Designing a minibinder against a DapH/DapD/GlmU-related protein

The starting design is a 94-residue minibinder that pairs two of its strands with the target, a DapH/DapD/GlmU-related protein from Chthonomonas calidirosea. All structures and effects described here come from modelling, and none has been checked by experiment.

Target sequence: MGSPYYIEIGDDVMIGAGAKIIAKPDRGLRIGNGAQIGANAVVTRDVADDETVVGVPARPLKTKSAHNEPTS

Starting design: QLPFTIRLEFERISGDTFDVTIRIRNETVTPTSSEGRRFTFEFIRDGDEVIIIIRYDVDLEEDTITLTELRIIYFRDGRIEDEIFLRNPEDLLQ

Predicted structure:
């Protein structure tokens, strides 16, 4: 078997404009189902199902109370 | 939103050049055409025509592959669904 160089992207994934997805040869990269990749985010690590990541390097958005964000 | 799970598998041909295949469920799809590091895959999935276009870059010093283009085109009932999930920066030129 050759090197498992891969990038896996699950269904329902949203990828923001300008995002980059970067994999290394000795490990693949998996973006889980329903994940959300922020605009211009640089993904270098696996992203869990339904997780939102942003930034360079991409990191999970911190958890927020869903009912407390009526503006912006 | 991605309409189904895709797994891109890269096999090194030479230093900065890779063949690419796509695994969808239990099937492996090979490119129908390629131009440099840009690959077009055309196949049938569940009775529907699908076209997937990908592009990658390689950094030999960091030994990384960057997926820089991902576009999925569906043909259904005479209509084209065309979604761009990653846009190659060069496509911003008119």
């Amino acid at each position: 078997m050759g090197s498992p160089y891969y990038i896996e992207i699950g269904d329902d994934v949203m990828i923001g404009a300008g995002a980059k997805i970067i994999a290394k040869p000795d490990r693949g990269l998996r973006i889980g189902n329903g994940a959300q990749i922020g605009a211009n985010a640089v993904v270098t690590r696996d992203v869990a199902d339904d997780e939102t990541v942003v930034g360079v390097p991409a990191r999970p958005l911190k958890t927020k109370s869903a009912h407390n964000e009526p503006t912006s | 939103q991605l309409p189904f799970t895709i797994r891109l598998e890269f096999e090194r041909i030479s230093g900065d050049t890779f063949d690419v295949t796509i695994r969808i469920r239990n099937e492996t799809v090979t490119p129908t055409s390629s131009e440099g590091r840009r690959f077009t895959f055309e196949f049938i999935r569940d009775g529907d025509e699908v076209i997937i276009i990908i592009r990658y870059d390689v950094d030999l010093e960091e030994d990384t592959i960057t997926l820089t283009e991902l576009r999925i085109i569906y043909f259904r009932d005479g209509r084209i669904e065309d979604e761009i999930f990653l846009r190659n920066p060069e496509d911003l030129l008119q």

Below, target residues are labelled as such, and all others belong to the binder. In the first strand, Ile6, Leu8 and Phe10 form backbone hydrogen bonds with target Ile9, Ile7 and Tyr5. In the seventh, Ile65 and Leu67 do the same with target Ala23 and Ile21. The N-terminal loop follows target Glu8 to Met14, and Leu86 in the eighth strand covers a hydrophobic patch. Each variant is built on the best design so far and compared with it.

The first variant combines Glu9Arg, Phe10Trp and Phe18Leu. Glu9 grazes target Tyr5 and Tyr6, Phe10 lies against target Tyr5 and Ile7, and Phe18 also meets that Tyr5. Predicted affinity decreases sharply, and no reliable bound arrangement emerges. Changing both rings around target Tyr5 may spoil the fit, though no single swap can be blamed.

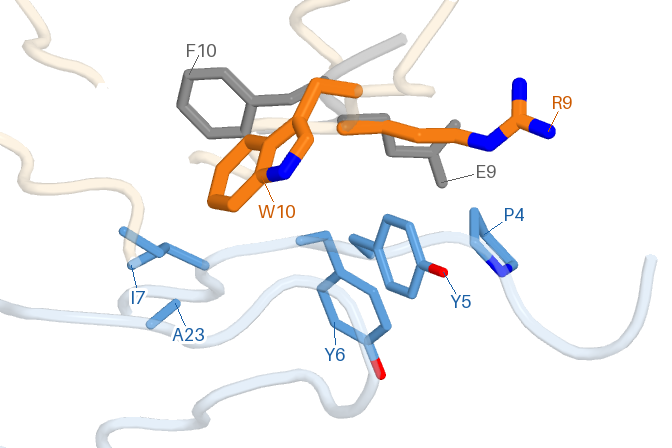
Phe10Trp and Glu9Arg near target Tyr5, Tyr6 and Ile7, with old side chains gray, new ones orange and target residues blue. In every panel, a dashed line is a polar contact in that particular model; the text goes by what most predictions agree on, which may be fewer bonds.

Glu9Arg appears next with Leu86Ala and Arg87Ser. Leu86 rests on target Ile15, Ala19 and Ile21, while Arg87 has no lasting contact. Predicted affinity is essentially unchanged. Arg9 reaches target Pro4 and hydrogen-bonds to target Tyr6, which Arg7 leaves, and Leu8 settles against target Ile7. Ala86 retains only target Ile15, and Ser87 forms a backbone hydrogen bond with target Gly18. Gains and losses may cancel.

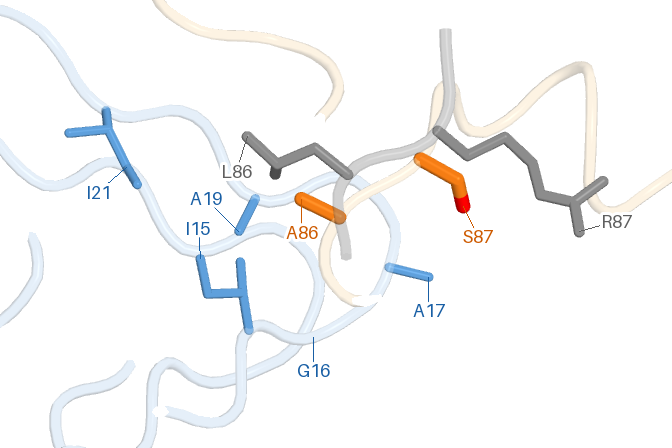
Leu86Ala and Arg87Ser near target Ile15, Ala19 and Ile21.

Another variant joins Glu9Arg and Leu86Ala to Tyr74Glu, at a seventh-strand position with no stable target contact. It is expected to bind about as well as the start. Arg9 only skims the target here, and neither Glu74 nor Ala86 holds a contact. The leucine's hydrophobic packing therefore seems dispensable in this setting.

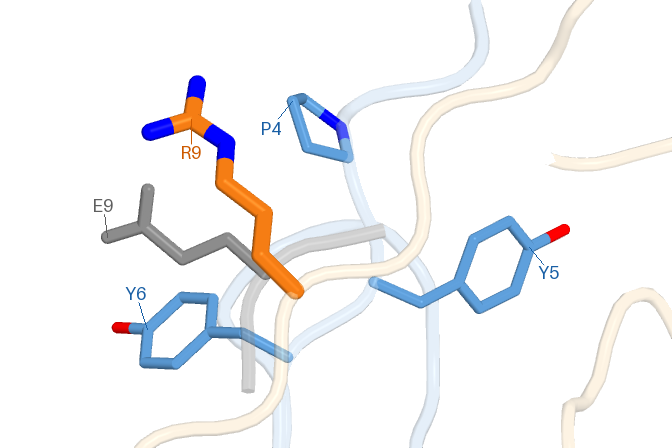
Glu9Arg beside target Pro4, Tyr5 and Tyr6.

Phe10Leu, Arg12Glu and Asp63Ser replace the ring on target Tyr5 and Ile7, an arginine brushing target Tyr5, and an aspartate against target Pro25. This variant is expected to be a weaker binder. Leu10 keeps the backbone bond and packing with target Tyr5 but loses target Ile7, while Glu12 and Ser63 make only glancing contacts. The smaller side chains at 10 and 63 probably leave the interface less well filled.

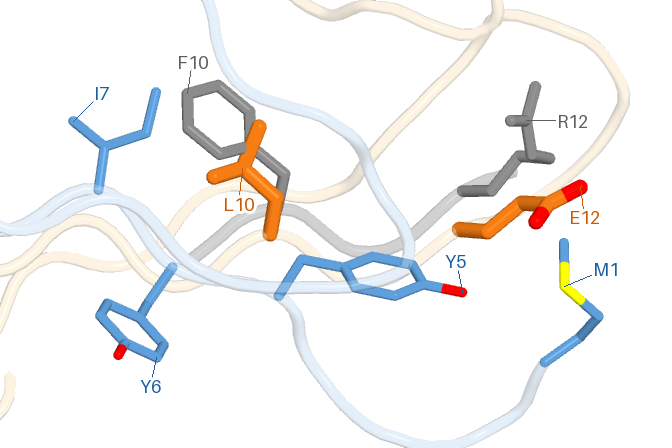
Phe10Leu and Arg12Glu near target Met1, Tyr5 and Ile7.

Gln1Gly removes a side chain lying against target Asp12 and Met14, and comes with Glu9Arg and Arg87Ser. Predicted affinity stays level. Gly1 is only loosely in touch with the target, Arg9 lies against target Pro4 and Tyr6, and Ser87 makes no lasting contact. The terminal glutamine appears to contribute little.

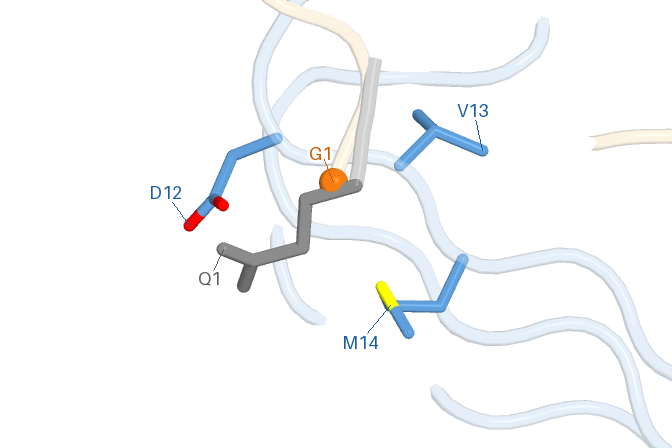
Gln1Gly beside target Asp12, Val13 and Met14.

Phe10Arg, Asp63Ile and Phe85Ile alter the ring on target Tyr5 and Ile7, the neighbor of target Pro25, and a light contact with target Ile15. A much weaker binder is expected, with no dependable placement on the target. Putting a charge into the hydrophobic site at 10 is a plausible cause, although the other swaps may contribute.

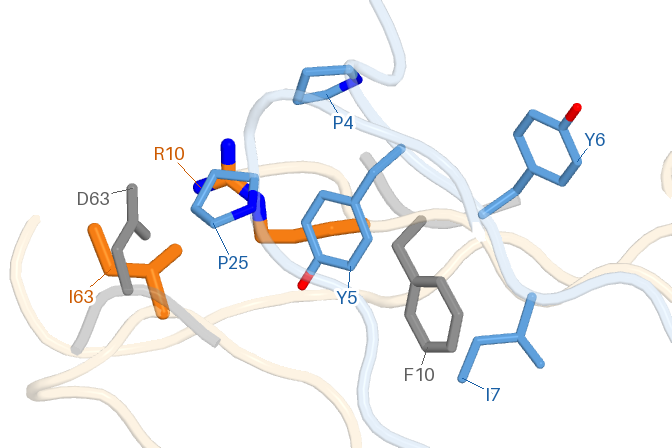
Phe10Arg and Asp63Ile near target Tyr5, Ile7 and Pro25.

Ile6Val, Phe10Tyr and Ile65Arg all fall on strand-pairing residues. Ile6 pairs with target Ile9 and Ile65 with target Ala23, and both Ile65 and Phe10 press against target Tyr5. Predicted affinity decreases steeply, and the bound position becomes uncertain. A hydroxyl and a charge may be hard to accommodate where nonpolar side chains met that tyrosine.

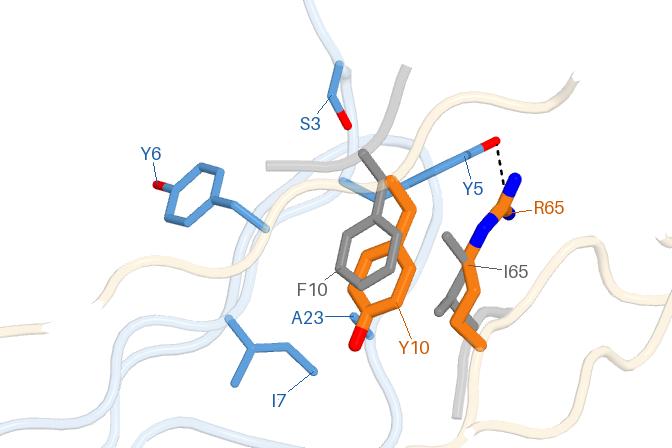
Phe10Tyr and Ile65Arg near target Tyr5, Ile7 and Ala23.

Glu9Arg and Leu86Ala are then combined with Glu69Ala, which replaces a seventh-strand residue that makes no stable target contact. Predicted affinity increases, and this becomes the best design so far, with all three swaps carried forward. Arg9 lies along target Pro4 and Tyr6 and hydrogen-bonds to the latter, which Arg7 gives up. Leu8 gains target Ile7, and Phe85 closes on target Ile15 as Ala86 loosens its hold. Earlier variants sharing Arg9 and Ala86 were neutral, which points toward Ala69, but their third swaps differed. Ala69 has no steady contact that would explain the gain.

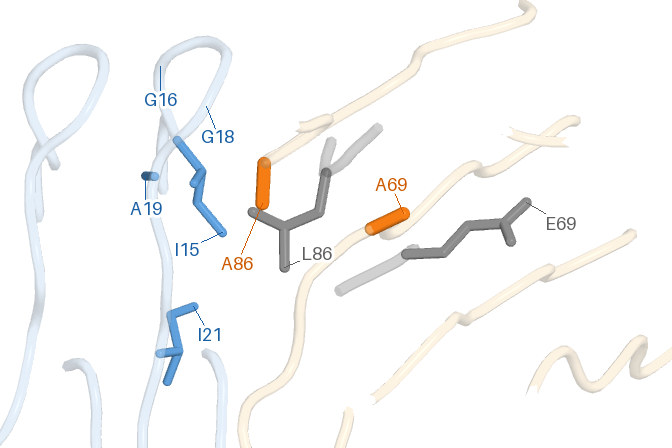
Leu86Ala and Glu69Ala, with target Ile15, Ala19 and Ile21.

On this new base come Arg7Glu, Phe10Leu and Ile65Met. Arg7 forms a salt bridge with target Glu8, while Phe10 and Ile65 flank target Tyr5. The result is expected to be a far weaker binder, and its docking is unreliable. Glu7 would face a like charge, and the packing around the tyrosine could suffer as well.

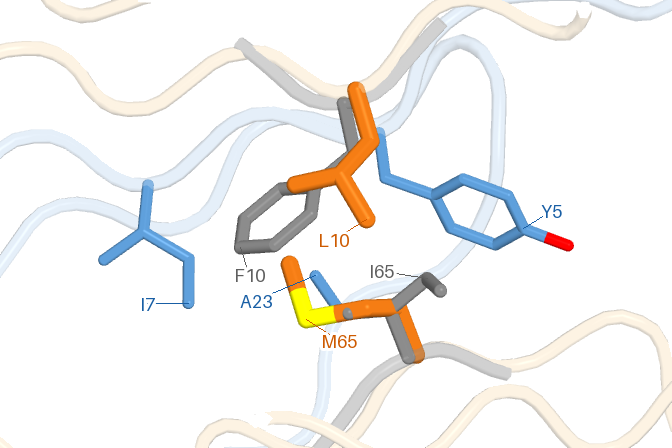
Ile65Met and Phe10Leu near target Tyr5, Ile7 and Ala23.

The next swaps are Leu2Glu, Thr5Ser and Leu67Ala. Leu2 lies on target Ile9 and makes backbone bonds with target Asp12 and Val13. Thr5 touches target Glu8 and Gly10 and hydrogen-bonds to the backbone of target Asp11, and Leu67 rests on target Ile21. There is a large decrease in predicted affinity. Glu2 lets go, Ser5 only brushes the surface, and Ala67 keeps just its backbone bond. The loop has probably lost its hydrophobic anchor, and a glutamate is poorly suited to this acidic stretch.

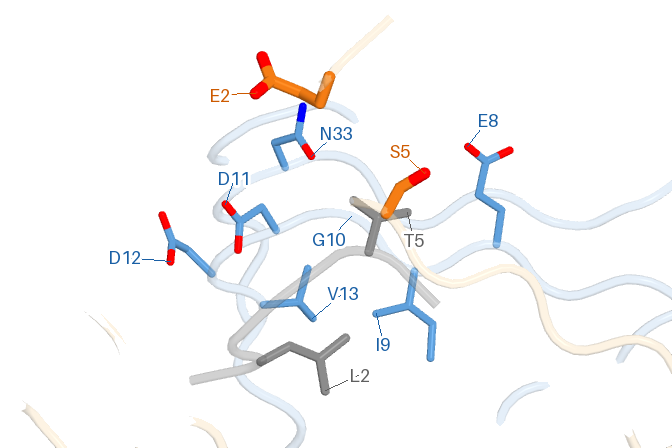
Thr5Ser and Leu2Glu along target Glu8 to Val13.

Gln1Gly, at the contact with target Asp12 and Met14, returns alongside Tyr56Phe and Glu90Ala, neither of whose original residues steadily touches the target. This variant is expected to be a stronger binder, so it becomes the best design so far and its three swaps are kept. Gly1 just grazes the target, and Phe56 and Ala90 form no lasting contacts, so the interface does not explain the improvement. An effect on the binder's own fold or charge is possible.

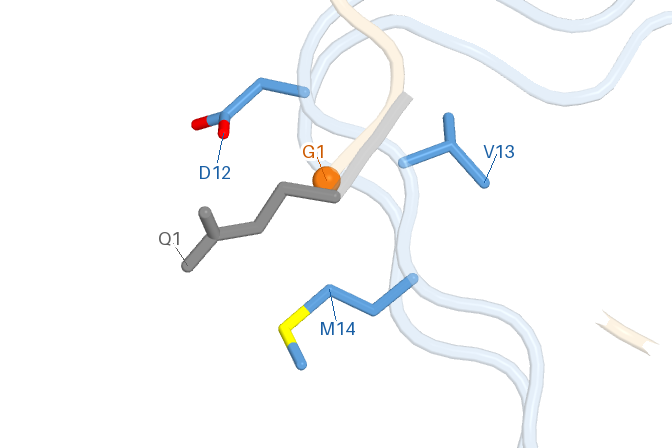
Gln1Gly next to target Asp12, Val13 and Met14.

Phe10Tyr now comes with Glu11Gln and Thr64Val. Phe10 still sits on target Tyr5 and Ile7, Glu11 on target Pro4, and Thr64 on target Ile22 and Lys24. Predicted affinity decreases greatly. Yet Tyr10 adds hydrogen bonds to the backbone of target Lys24 and Arg27, and Gln11 adds one to that of target Gly2. Val64 loses target Lys24, and farther away Leu2 loses target Ile9 and Val13 while Thr5 loses its bond to target Asp11. New contacts at one end of the strand may come at the expense of the loop at the other.

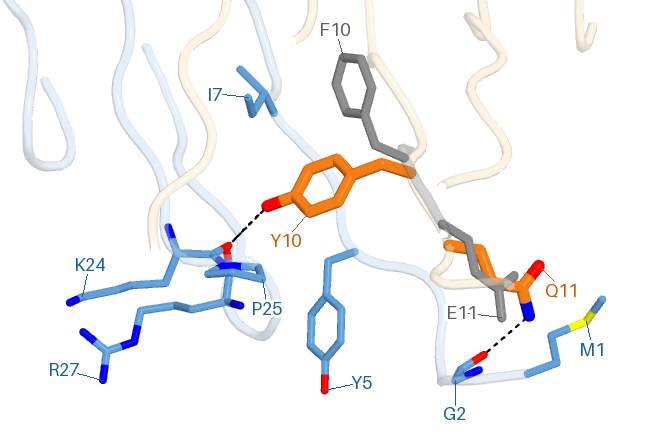
Phe10Tyr and Glu11Gln near target Gly2, Tyr5, Lys24 and Arg27.

Ile6Leu changes the backbone partner of target Ile9. With it, Arg9Glu replaces the arginine on target Pro4 and Tyr6, and Ala86Leu replaces a faint contact with target Ala17 and Gly18. The design is expected to be a much weaker binder. Leu6 keeps its backbone bond and Leu86 regains the hydrophobic patch, but Glu9 loses the arginine's contacts and Leu8 leaves target Ile7. Undoing two retained swaps may account for part of the loss, and leucine also favors strands less than isoleucine does.

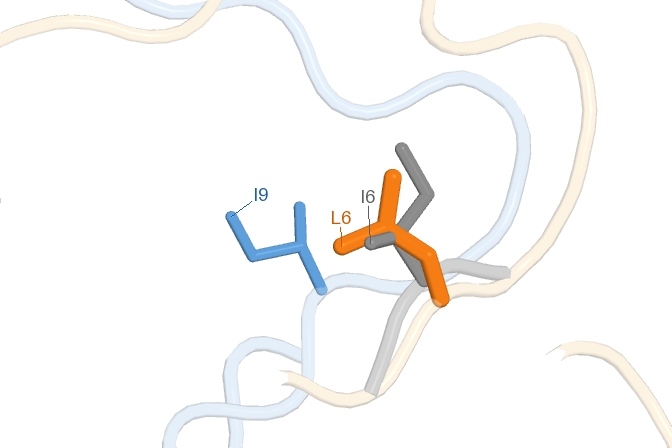
Ile6Leu opposite target Ile9.

Arg7Lys, Ile65Asn and Leu67Met change the salt bridge to target Glu8 and the side chains on target Tyr5 and Ile21. Predicted affinity decreases by a wide margin. Lys7 still touches target Glu8 but forms no salt bridge. Asn65 and Met67 keep their backbone bonds and neighbors, and Met67 also reaches target Ile9. The missing ion pair and a polar amide against the tyrosine ring are plausible costs.

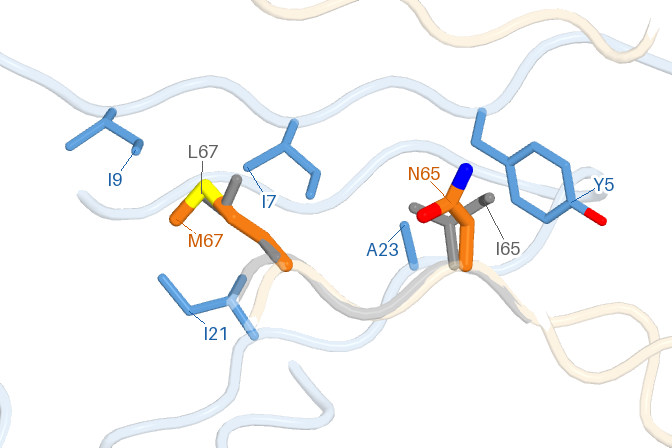
Leu67Met and Ile65Asn near target Tyr5, Ile9, Ile21 and Ala23.

Glu81Arg, Phe85Tyr and Arg87Glu lie toward the C-terminus. Glu81 has no stable contact, Phe85 leans on target Ile15, and Arg87 sits close to the like charge of target Lys20. Predicted affinity hardly moves, and the swaps are not kept. Tyr85 adds target Met14, Ala86 gains a backbone bond with target Ile15, and Arg81 stays unengaged. Glu87 removes the charge conflict without forming a salt bridge, suggesting that the conflict costs little.

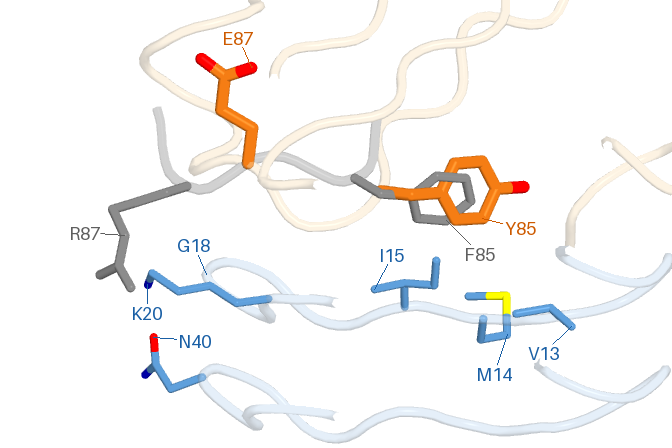
Phe85Tyr and Arg87Glu near target Met14, Ile15 and Lys20.

Phe4Leu and Arg12Ser alter light contacts, with target Ile9 to Asp11 and with target Met1 and Tyr5, while Leu67Pro replaces the strand partner of target Ile21. A far weaker binder is expected, and no trustworthy complex results. Proline lacks the backbone NH used in strand pairing, making it the likeliest cause.

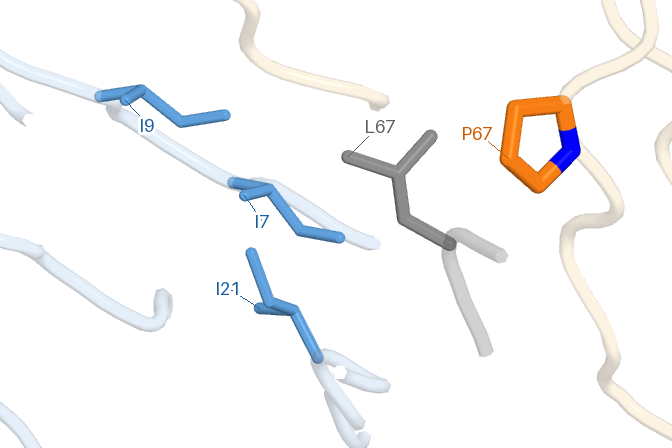
Leu67Pro, laid onto the earlier design's pose, near target Ile7, Ile9 and Ile21.

The best design overall carries Gln1Gly, Glu9Arg, Tyr56Phe, Glu69Ala, Leu86Ala and Glu90Ala. It is expected to be a stronger binder than the start, and its interface is modelled with confidence.

Final design: GLPFTIRLRFERISGDTFDVTIRIRNETVTPTSSEGRRFTFEFIRDGDEVIIIIRFDVDLEEDTITLTALRIIYFRDGRIEDEIFARNPADLLQ

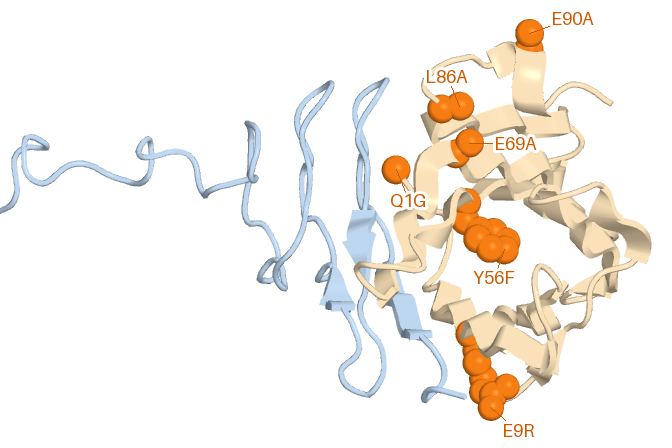
The final complex, with the target pale blue, the binder pale orange and side chains that differ from the start as orange spheres.

The predictions favor a binder that pairs with both exposed target strands, through positions 6, 8 and 10 on one side and 65 and 67 on the other. They favor hydrophobic side chains there: Phe10, Phe18 and Ile65 around target Tyr5, Leu8 and Phe10 on target Ile7, and Leu67 on target Ile21. Every variant that replaced Phe10, Ile65 or Leu67 has lower predicted affinity, although each carried other swaps too. Leu2 and Thr5 appear to secure the N-terminal loop, Arg7 suits target Glu8, and Arg9 fits over target Pro4 and Tyr6.

Positions 1 and 85 to 87 look more forgiving, and both improved variants include the removal of a glutamate with no steady target contact. The predictions argue against charged or polar side chains in the hydrophobic core of the interface, acids facing target Glu8 to Asp12, proline in a pairing strand, and extra contacts gained at the cost of the loop's grip.